The target is the bacterial small ribosomal subunit protein bS6.

Target sequence: MLTEYEMVTLFHPRLDEEGVEQVSQWLQDRIASLGGEDITVIPWGRRKLAYPIQKQLEATYIQIDFKLDGSRVAELTRAMRIHEDIMRQLVVRKQDL

Starting nanobody, numbered sequentially along the chain: QVQLQESGGGLVQAGGSLRLSCAASGNSYILLIGGWYRQAPGKEREFVAGILSADPDYADSVKGRFTISRDNAKNTVYLQMNSLKPEDTAVYYCAAEAYKQIKFYWGQGTQVTVSS

Predicted structure:
């Protein structure tokens, strides 16, 4: 059973447009490899942070909407936590919004 | 509209502990990006601690003494302050960013006074 998710990711501001696109594509490929479907990328652009994260005062925000089996979400977030250009992620079930 | 309600401030002796709470009112299923700032008289407001999802961040001056946490079911962020020092005396403000709105909301502030 696939659940609808929205994921907001914060990329390190050192990434330029090409770098953001490459990591975004990596995320999409990872979601698809886990059986994810209906993947849509919604860029928010570079935004100021409410507080410093990794000593940065801003980040590049990307929203990714997708459907995925809930049991596979931890695998996705685990892969993201070790990626050095992804500072944080927040995954929310769409039905909870 | 998000509203933040702070509690837990007060007067405490140096070396003591306080626990601050910040409850967000609104949709109970929305996770807020939350944090704490403080402002001492005559000084600029400074970052103390923040939490996004499960990952905390701390100002160097409070690392090892303060712990931030959140309870998603209650939409509440906590700041456990241990080993308090007189220089921790300040008004402590809760801050949050509403999901998808990119707006900062601030609490009214709660006074923390640490006597020597």
């Amino acid at each position: 059973m696939l659940t609808e998710y929205e994921m907001v990711t914060l990329f390190h501001p050192r990434l330029d447009e090409e770098g953001v696109e490459q990591v975004s594509q990596w995320l999409q490929d990872r979601i698809a490899s886990l059986g994810g479907e209906d993947i849509t990328v919604i860029p928010w652009g570079r935004r100021k942070l409410a507080y410093p994260i990794q000593k940065q005062l801003e980040a590049t925000y990307i929203q990714i909407d997708f459907k995925l089996d809930g049991s596979r979400v931890a695998e996705l977030t685990r892969a993201m936590r070790i990626h050095e250009d992804i500072m944080r992620q927040l995954v929310v079930r769409k039905q909870d919004l | 509209q998000v509203q933040l309600q702070e509690s837990g401030g007060g007067l405490v002796q140096a070396g003591g502990s306080l626990r601050l709470s910040c409850a967000a009112s609104g949709n109970s299923y929305i996770l807020l990006i939350g944090g704490w700032y403080r402002q001492a008289p005559g000084k600029e407001r400074e970052f103390v601690a923040g939490i996004l999802s499960a990952d905390p961040d701390y100002a160097d001056s409070v690392k090892g003494r303060f712990t931030i946490s959140r309870d998603n079911a209650k939409n509440t962020v906590y700041l456990q302050m241990n080993s308090l020092k007189p220089e921790d005396t300040a008004v402590y403000y809760c801050a949050a960013e509403a999901y998808k709105q990119i707006k900062f909301y601030w609490g009214q502030g709660t006074q923390v006074t640490v006597s020597s």

Every structure and binding effect described here is computed rather than measured.

## Round 1: Y29→N + Y99→R

Here's what Y29→N + Y99→R does to the starting binder: it lowers predicted affinity. Binder Y29, in CDR1, has no steady partner, whereas Y99, in CDR3, hydrogen-bonds to target E6 and rests against target V8, L90 and L97. The variant cannot be placed reliably. Arginine plausibly suits that nonpolar patch less well than an aromatic ring, though the two edits cannot be separated. The starting sequence remains the working design.

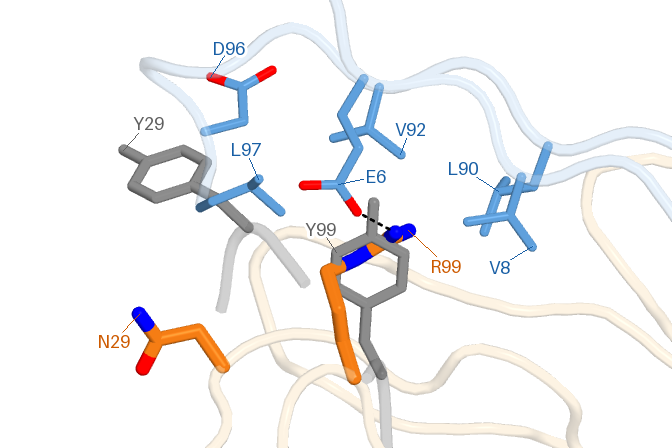
Y99→R + Y29→N near target E6, V8, L90 and L97, with old side chains gray, new ones orange and target residues blue. Each close-up shows one of several predicted models, with close polar atoms joined by dashes; the description keeps to bonds found in a majority of the models.

## Round 2: K100→G

In silico, the K100→G variant's affinity declines relative to the working design. The CDR3 lysine forms a salt bridge with target E6 and lies against target W44; with glycine, no dependable binding mode emerges. Losing both the charge and the long side chain is the likely cost, and glycine may also loosen the loop. K100 stays.

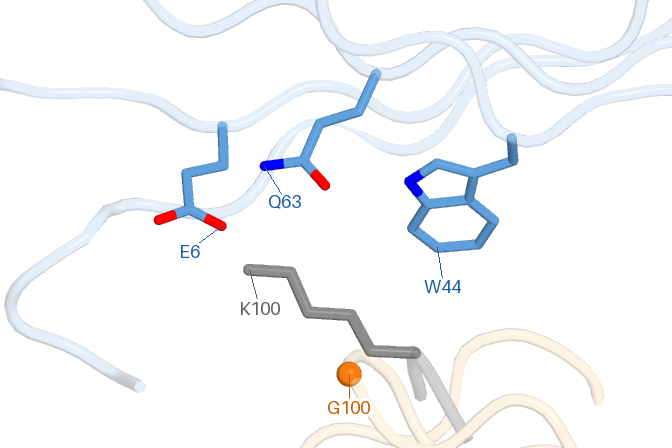
K100→G beside target E6, W44 and Q63.

## Round 3: L52→F + F104→N

The binder bearing L52→F + F104→N is predicted to outperform the working design. In CDR2, L52 contacts target R88 and makes a backbone hydrogen bond to target Y51. Phenylalanine keeps both and also reaches target L10, Q89 and L90, suggesting that the ring fills space leucine leaves empty.

In CDR3, N104 meets target A50 as F104 does. Elsewhere, binder D57 and E97 gain hydrogen bonds to target Y51 and Y61, respectively. Either edit could contribute, and both are carried forward.

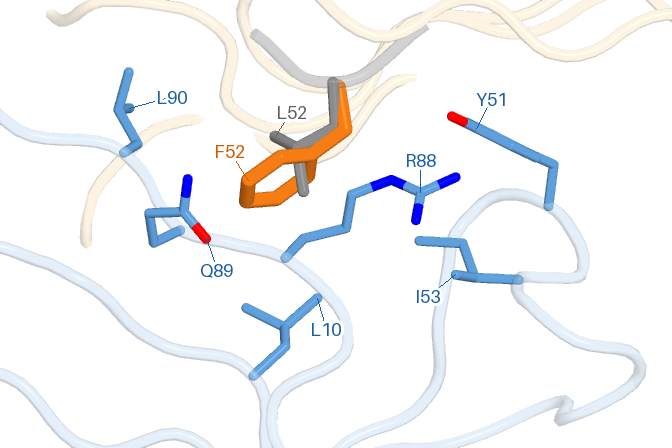
L52→F among target L10, Y51, R88, Q89 and L90.

## Round 4: Y99→A

Here's what Y99→A does to this binder: it lowers modelled affinity. Tyrosine hydrogen-bonds to target E6 and here covers target V8, W44 and L97, while alanine only grazes W44. Binder L32 picks up contact with target V8, apparently too little to compensate. This single edit points to the tyrosine side chain itself as valuable, and Y99 is retained.

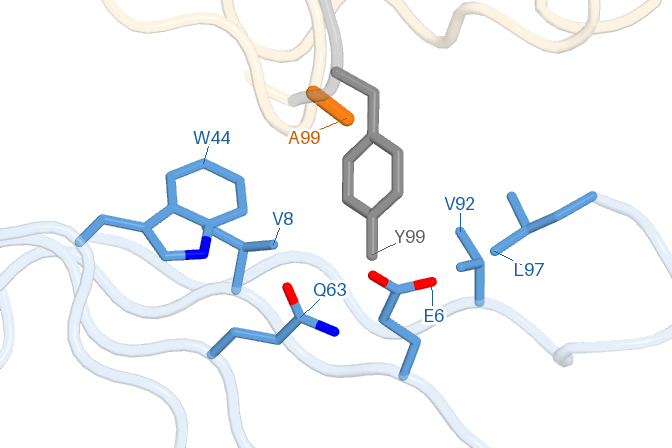
Y99→A with target E6, V8, W44 and L97.

## Round 5: D57→V + A96→P

The computed affinity of the D57→V + A96→P variant falls far below that of the working design. Binder D57, in CDR2, forms a salt bridge with target R88 and a hydrogen bond with target Y51, neither of which a valine side chain can supply. Binder A96 has no lasting target contact, but proline could distort the base of CDR3. The variant's placement is uncertain, so both explanations remain open. Neither edit is kept.

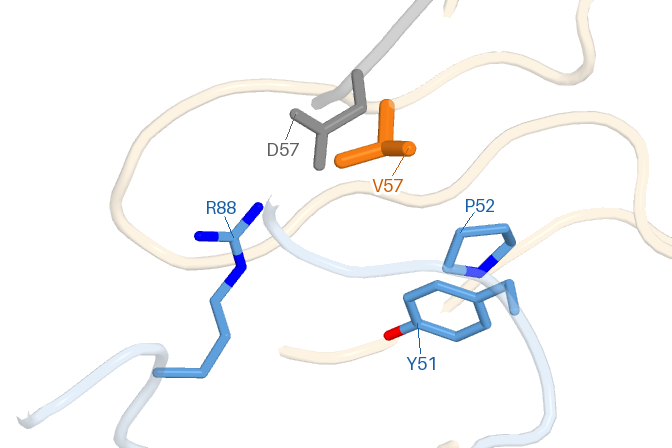
D57→V next to target Y51, P52 and R88.

## Round 6: A95→T + I102→E

With A95→T + I102→E, both in CDR3, the binder is predicted to do better than the working design. Position 95 loses a faint contact with target A50. Position 102 trades a backbone hydrogen bond to target R47 for packing against it. An acidic group near arginine may be favorable, although no salt bridge appears. Meanwhile, binder I30 gains target V92 and binder F52 loses target L90. The pair joins the working design.

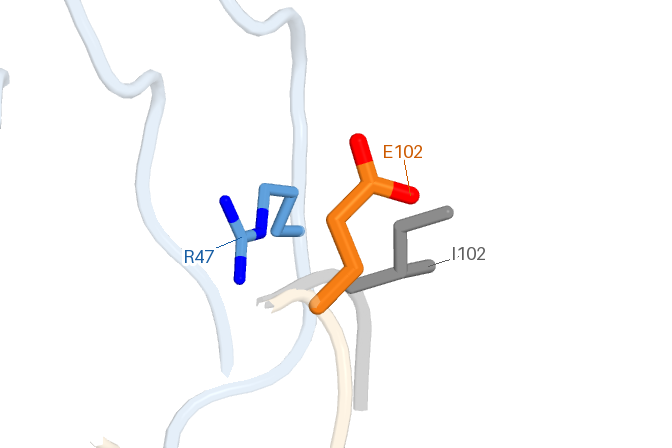
I102→E alongside target R47.

## Round 7: I33→M + Q101→L

Here's what I33→M + Q101→L does: it raises predicted affinity. In CDR1, M33 sits against target A50 and Y51 just as isoleucine does, and in CDR3, L101 preserves a backbone hydrogen bond to target R47. These unchanged partners do not explain the gain. A subtle resettling might, since binder I30, F52 and T95 pick up target L97, L90 and A50, respectively. Both edits are adopted.

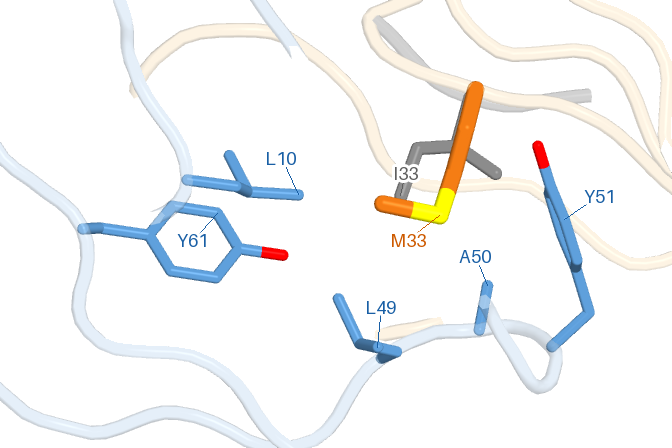
I33→M near target L49, A50, Y51 and Y61.

## Round 8: S53→L + Y99→R + L101→Q

In silico, affinity drops sharply from the working design with S53→L + Y99→R + L101→Q. In CDR2, L53 firms up a marginal contact with target L90, and the restored binder Q101 keeps the backbone bond to target R47. Binder R99 forms a salt bridge with target E6 and still meets W44, but gives up target V8 and L97.

The new charge pair may be a poor exchange for that nonpolar coverage, although the other edits could share the blame. All three are discarded.

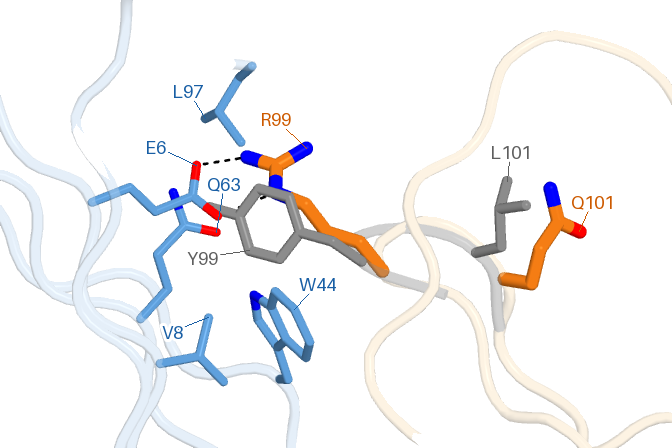
Y99→R + L101→Q with target E6, V8, W44 and L97.

## Round 9: F52→W

The binder bearing F52→W performs about like the working design in the predictions. Tryptophan keeps phenylalanine's partners and adds target V8 and I53. However, binder T95 and N104 lose target A50, and binder L101 loses its bond to target R47. Gains around CDR2 seem to be offset in CDR3, a reason to inspect the whole interface after any edit. F52 stays.

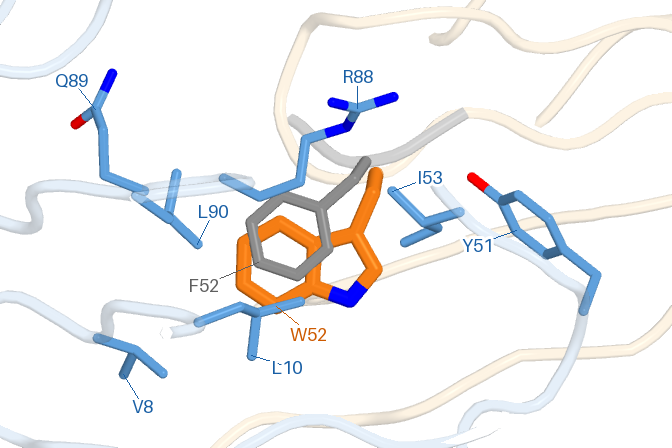
F52→W among target V8, L10, I53, R88 and L90.

## Round 10: G50→E + E102→L

Here's what G50→E + E102→L does to this binder: it greatly lowers expected affinity. Beforehand, G50 in CDR2 just brushes target Y51, and E102 in CDR3 lightly touches target R47. The variant has no trustworthy modelled position. Glutamate may crowd the space beside target Y51, while leucine removes a negative charge near target R47. The working design is unchanged.

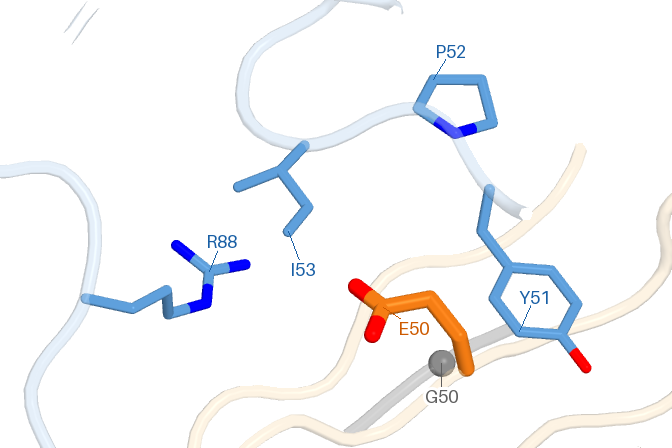
G50→E close to target Y51, P52, I53 and R88.

## Round 11: D57→W + E97→W + Y99→I

The D57→W + E97→W + Y99→I variant's computed affinity declines steeply relative to the working design. The edits remove the binder groups that form salt bridges with target R88 and R47 and hydrogen bonds with target Y61 and E6. No convincing complex emerges. Hydrophobic bulk probably cannot replace these polar pairings, though the cost of each edit is unknown. None is retained.

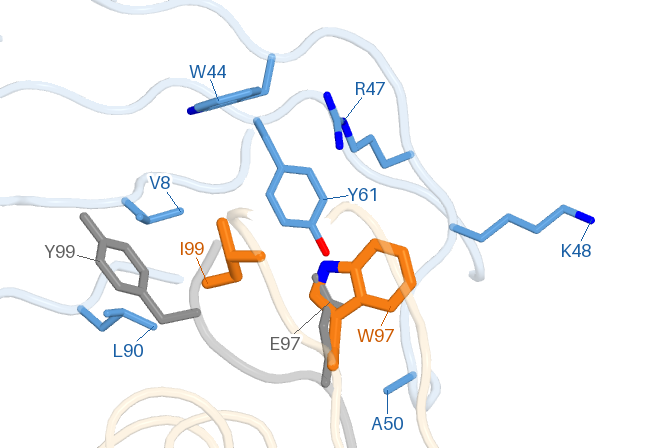
Y99→I + E97→W with target V8, W44, R47 and Y61.

## Round 12: I30→F

The binder carrying I30→F is predicted to outperform the working design. In CDR1, isoleucine contacts target V92 and L97, whereas phenylalanine contacts target L90 and L97. The broader ring appears to fit this nonpolar surface better, even though binder L32 loses its packing against target V8. As the only edit, F30 earns the credit and goes forward.

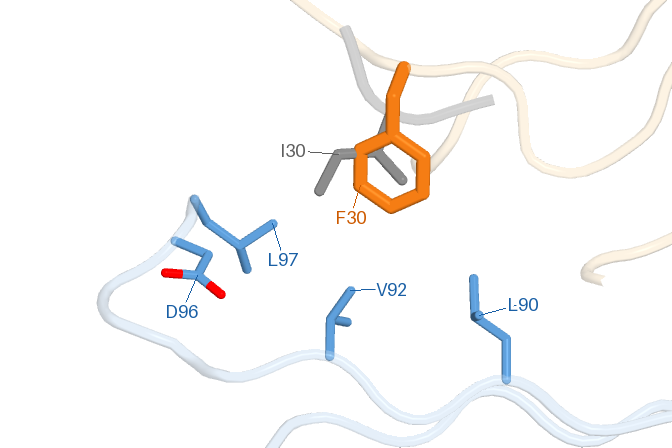
I30→F beside target L90, V92 and L97.

## Round 13: S28→I + G34→A + S53→G

Here's what S28→I + G34→A + S53→G does: it raises modelled affinity. In CDR1, position 28 still has no steady partner and position 34 still skims target Y51. In CDR2, serine's light touch on target Q89 and L90 narrows to L90 alone. Binder Y29 gains target L97, while binder D55 stops packing against target R88. The contacts offer no clear explanation, and loop shape may be involved. All three edits are kept.

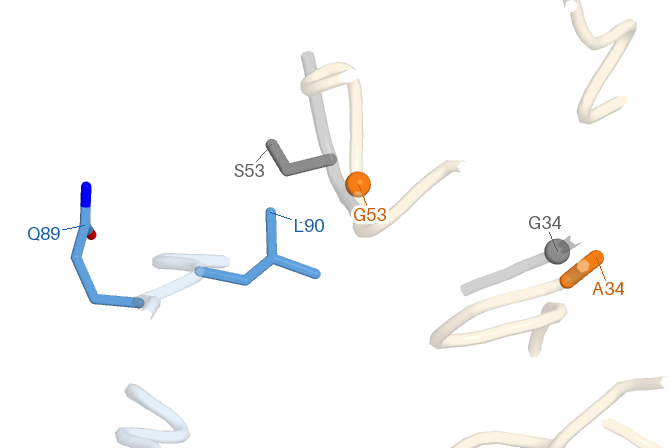
S53→G + G34→A, drawn with target Q89 and L90.

## Round 14: M33→F + Y99→V

In silico, the M33→F + Y99→V variant binds far more weakly than the working design. Binder F33 keeps target A50 and Y51 and exchanges target L49 for L10 and Y61. Binder V99 holds only target W44, losing E6, V8 and L97, and binder E97 loses its hydrogen bond to target Y61. Given round 4, removing the tyrosine is a likely cause, leaving the effect of F33 unresolved. Both edits are dropped.

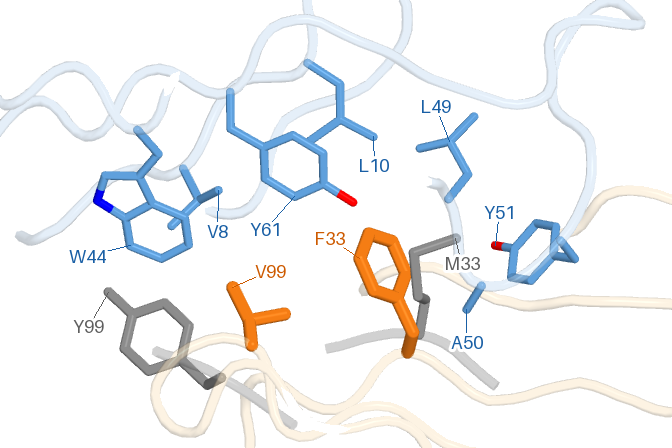
M33→F + Y99→V among target V8, L10, W44, A50, Y51 and Y61.

## Round 15: F52→Y

The binder bearing F52→Y is predicted to underperform the working design. Tyrosine retains the ring's contacts, adds target L90 and hydrogen-bonds to the backbone of target V8. Elsewhere, binder N104 loses a bond to the backbone of target K48. Size alone is an unlikely explanation, since tryptophan is tolerated in round 9. Stripping water from the hydroxyl, or shifting CDR3, may cost more than the new bond returns. F52 remains.

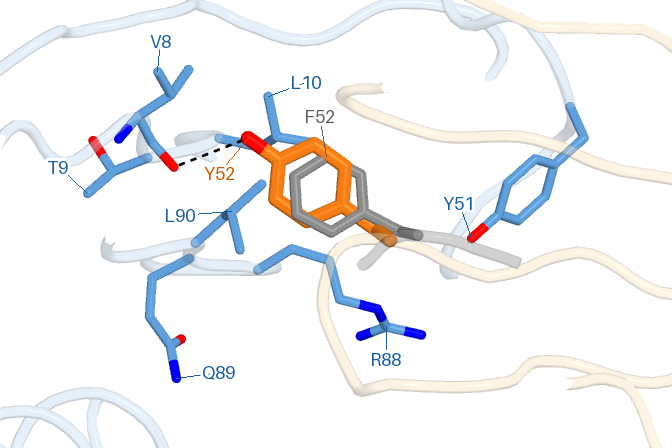
F52→Y near target V8, L10, R88, Q89 and L90.

## Round 16: L32→Y + G35→L

Here's what L32→Y + G35→L does to this binder: it cuts predicted affinity by a wide margin. Both CDR1 positions begin with only glancing contacts. Y32 now presses against target L90 and V92, and L35 against target A50 and Y51. Yet binder F30, M33 and Y37 lose target L97, L49 and Y51, respectively, suggesting that the added bulk displaces well-seated neighbors. The pair is set aside.

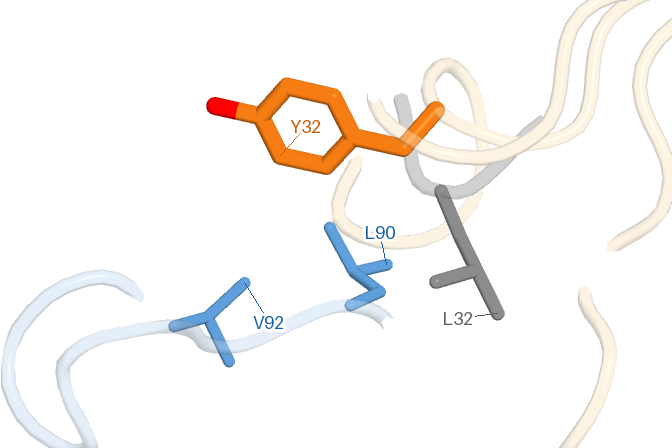
L32→Y by target L90 and V92, with the old binder overlaid on the new pose.

## Round 17: T95→A + E97→Q

The T95→A + E97→Q variant's computed affinity improves over the working design. In CDR3, Q97 gives up glutamate's salt bridge to target R47, keeps its contacts with target Y61 and adds a hydrogen bond to the backbone of target K48. Unlike a carboxylate, an amide can donate to a backbone carbonyl, which may suit this strand.

The restored A95 touches target A50 more lightly than threonine. Binder N104 gains a bond to the backbone of target L49, while binder I51 loses one to target Y51 and binder F30 leaves target L97. The edits are accepted together, their separate effects unknown.

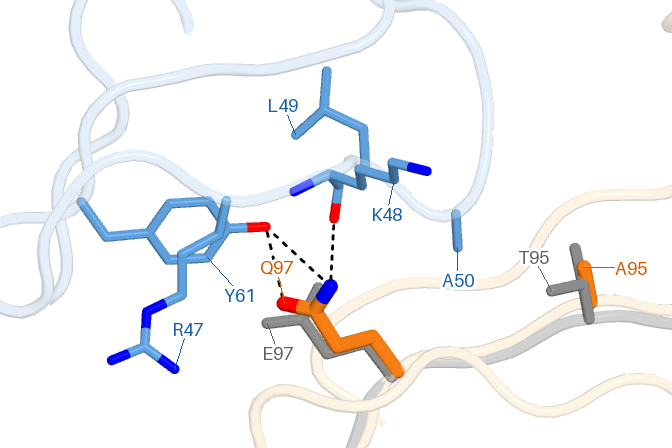
E97→Q + T95→A with target R47, K48, L49, A50 and Y61.

## The resulting design

The best design overall comes from round 17 and is predicted to bind far better than the start, with a confidently modelled interface. It carries S28→I + I30→F + I33→M + G34→A + L52→F + S53→G + E97→Q + Q101→L + I102→E + F104→N.

Final sequence: QVQLQESGGGLVQAGGSLRLSCAASGNIYFLLMAGWYRQAPGKEREFVAGIFGADPDYADSVKGRFTISRDNAKNTVYLQMNSLKPEDTAVYYCAAQAYKLEKNYWGQGTQVTVSS

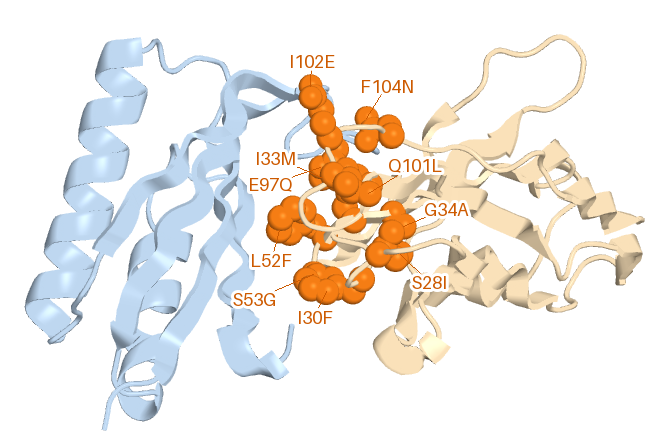
The whole final complex, with the target pale blue, the binder pale orange and side chains that differ from the start as orange spheres.

The predictions favor aromatic side chains against the target's nonpolar strand residues. Single edits support binder F30 near target L90 and V92, and binder Y99, which covers target V8 and L97 while bonding to E6. At binder position 52, beside target L10, R88 and Q89, phenylalanine and tryptophan fare about equally. Binder M33 and framework residues Y37 and F47 enclose the target loop around A50 and Y51, though the framework pair is untested.

Around this packing, the favored design has matched polar groups. Binder K100 pairs with target E6, binder D57 pairs with target R88, and binder E102 lies against target R47. The amides of binder Q97 and N104 bond to the target backbone at K48 and L49. Of these, only K100 is tested alone.

The predictions argue against replacing binder Y99, removing the K100 side chain or adding a hydroxyl to F52. They also disfavor combinations that make binder position 57 hydrophobic or put large side chains at G35 or G50. An added contact is most promising when the established ones survive alongside it.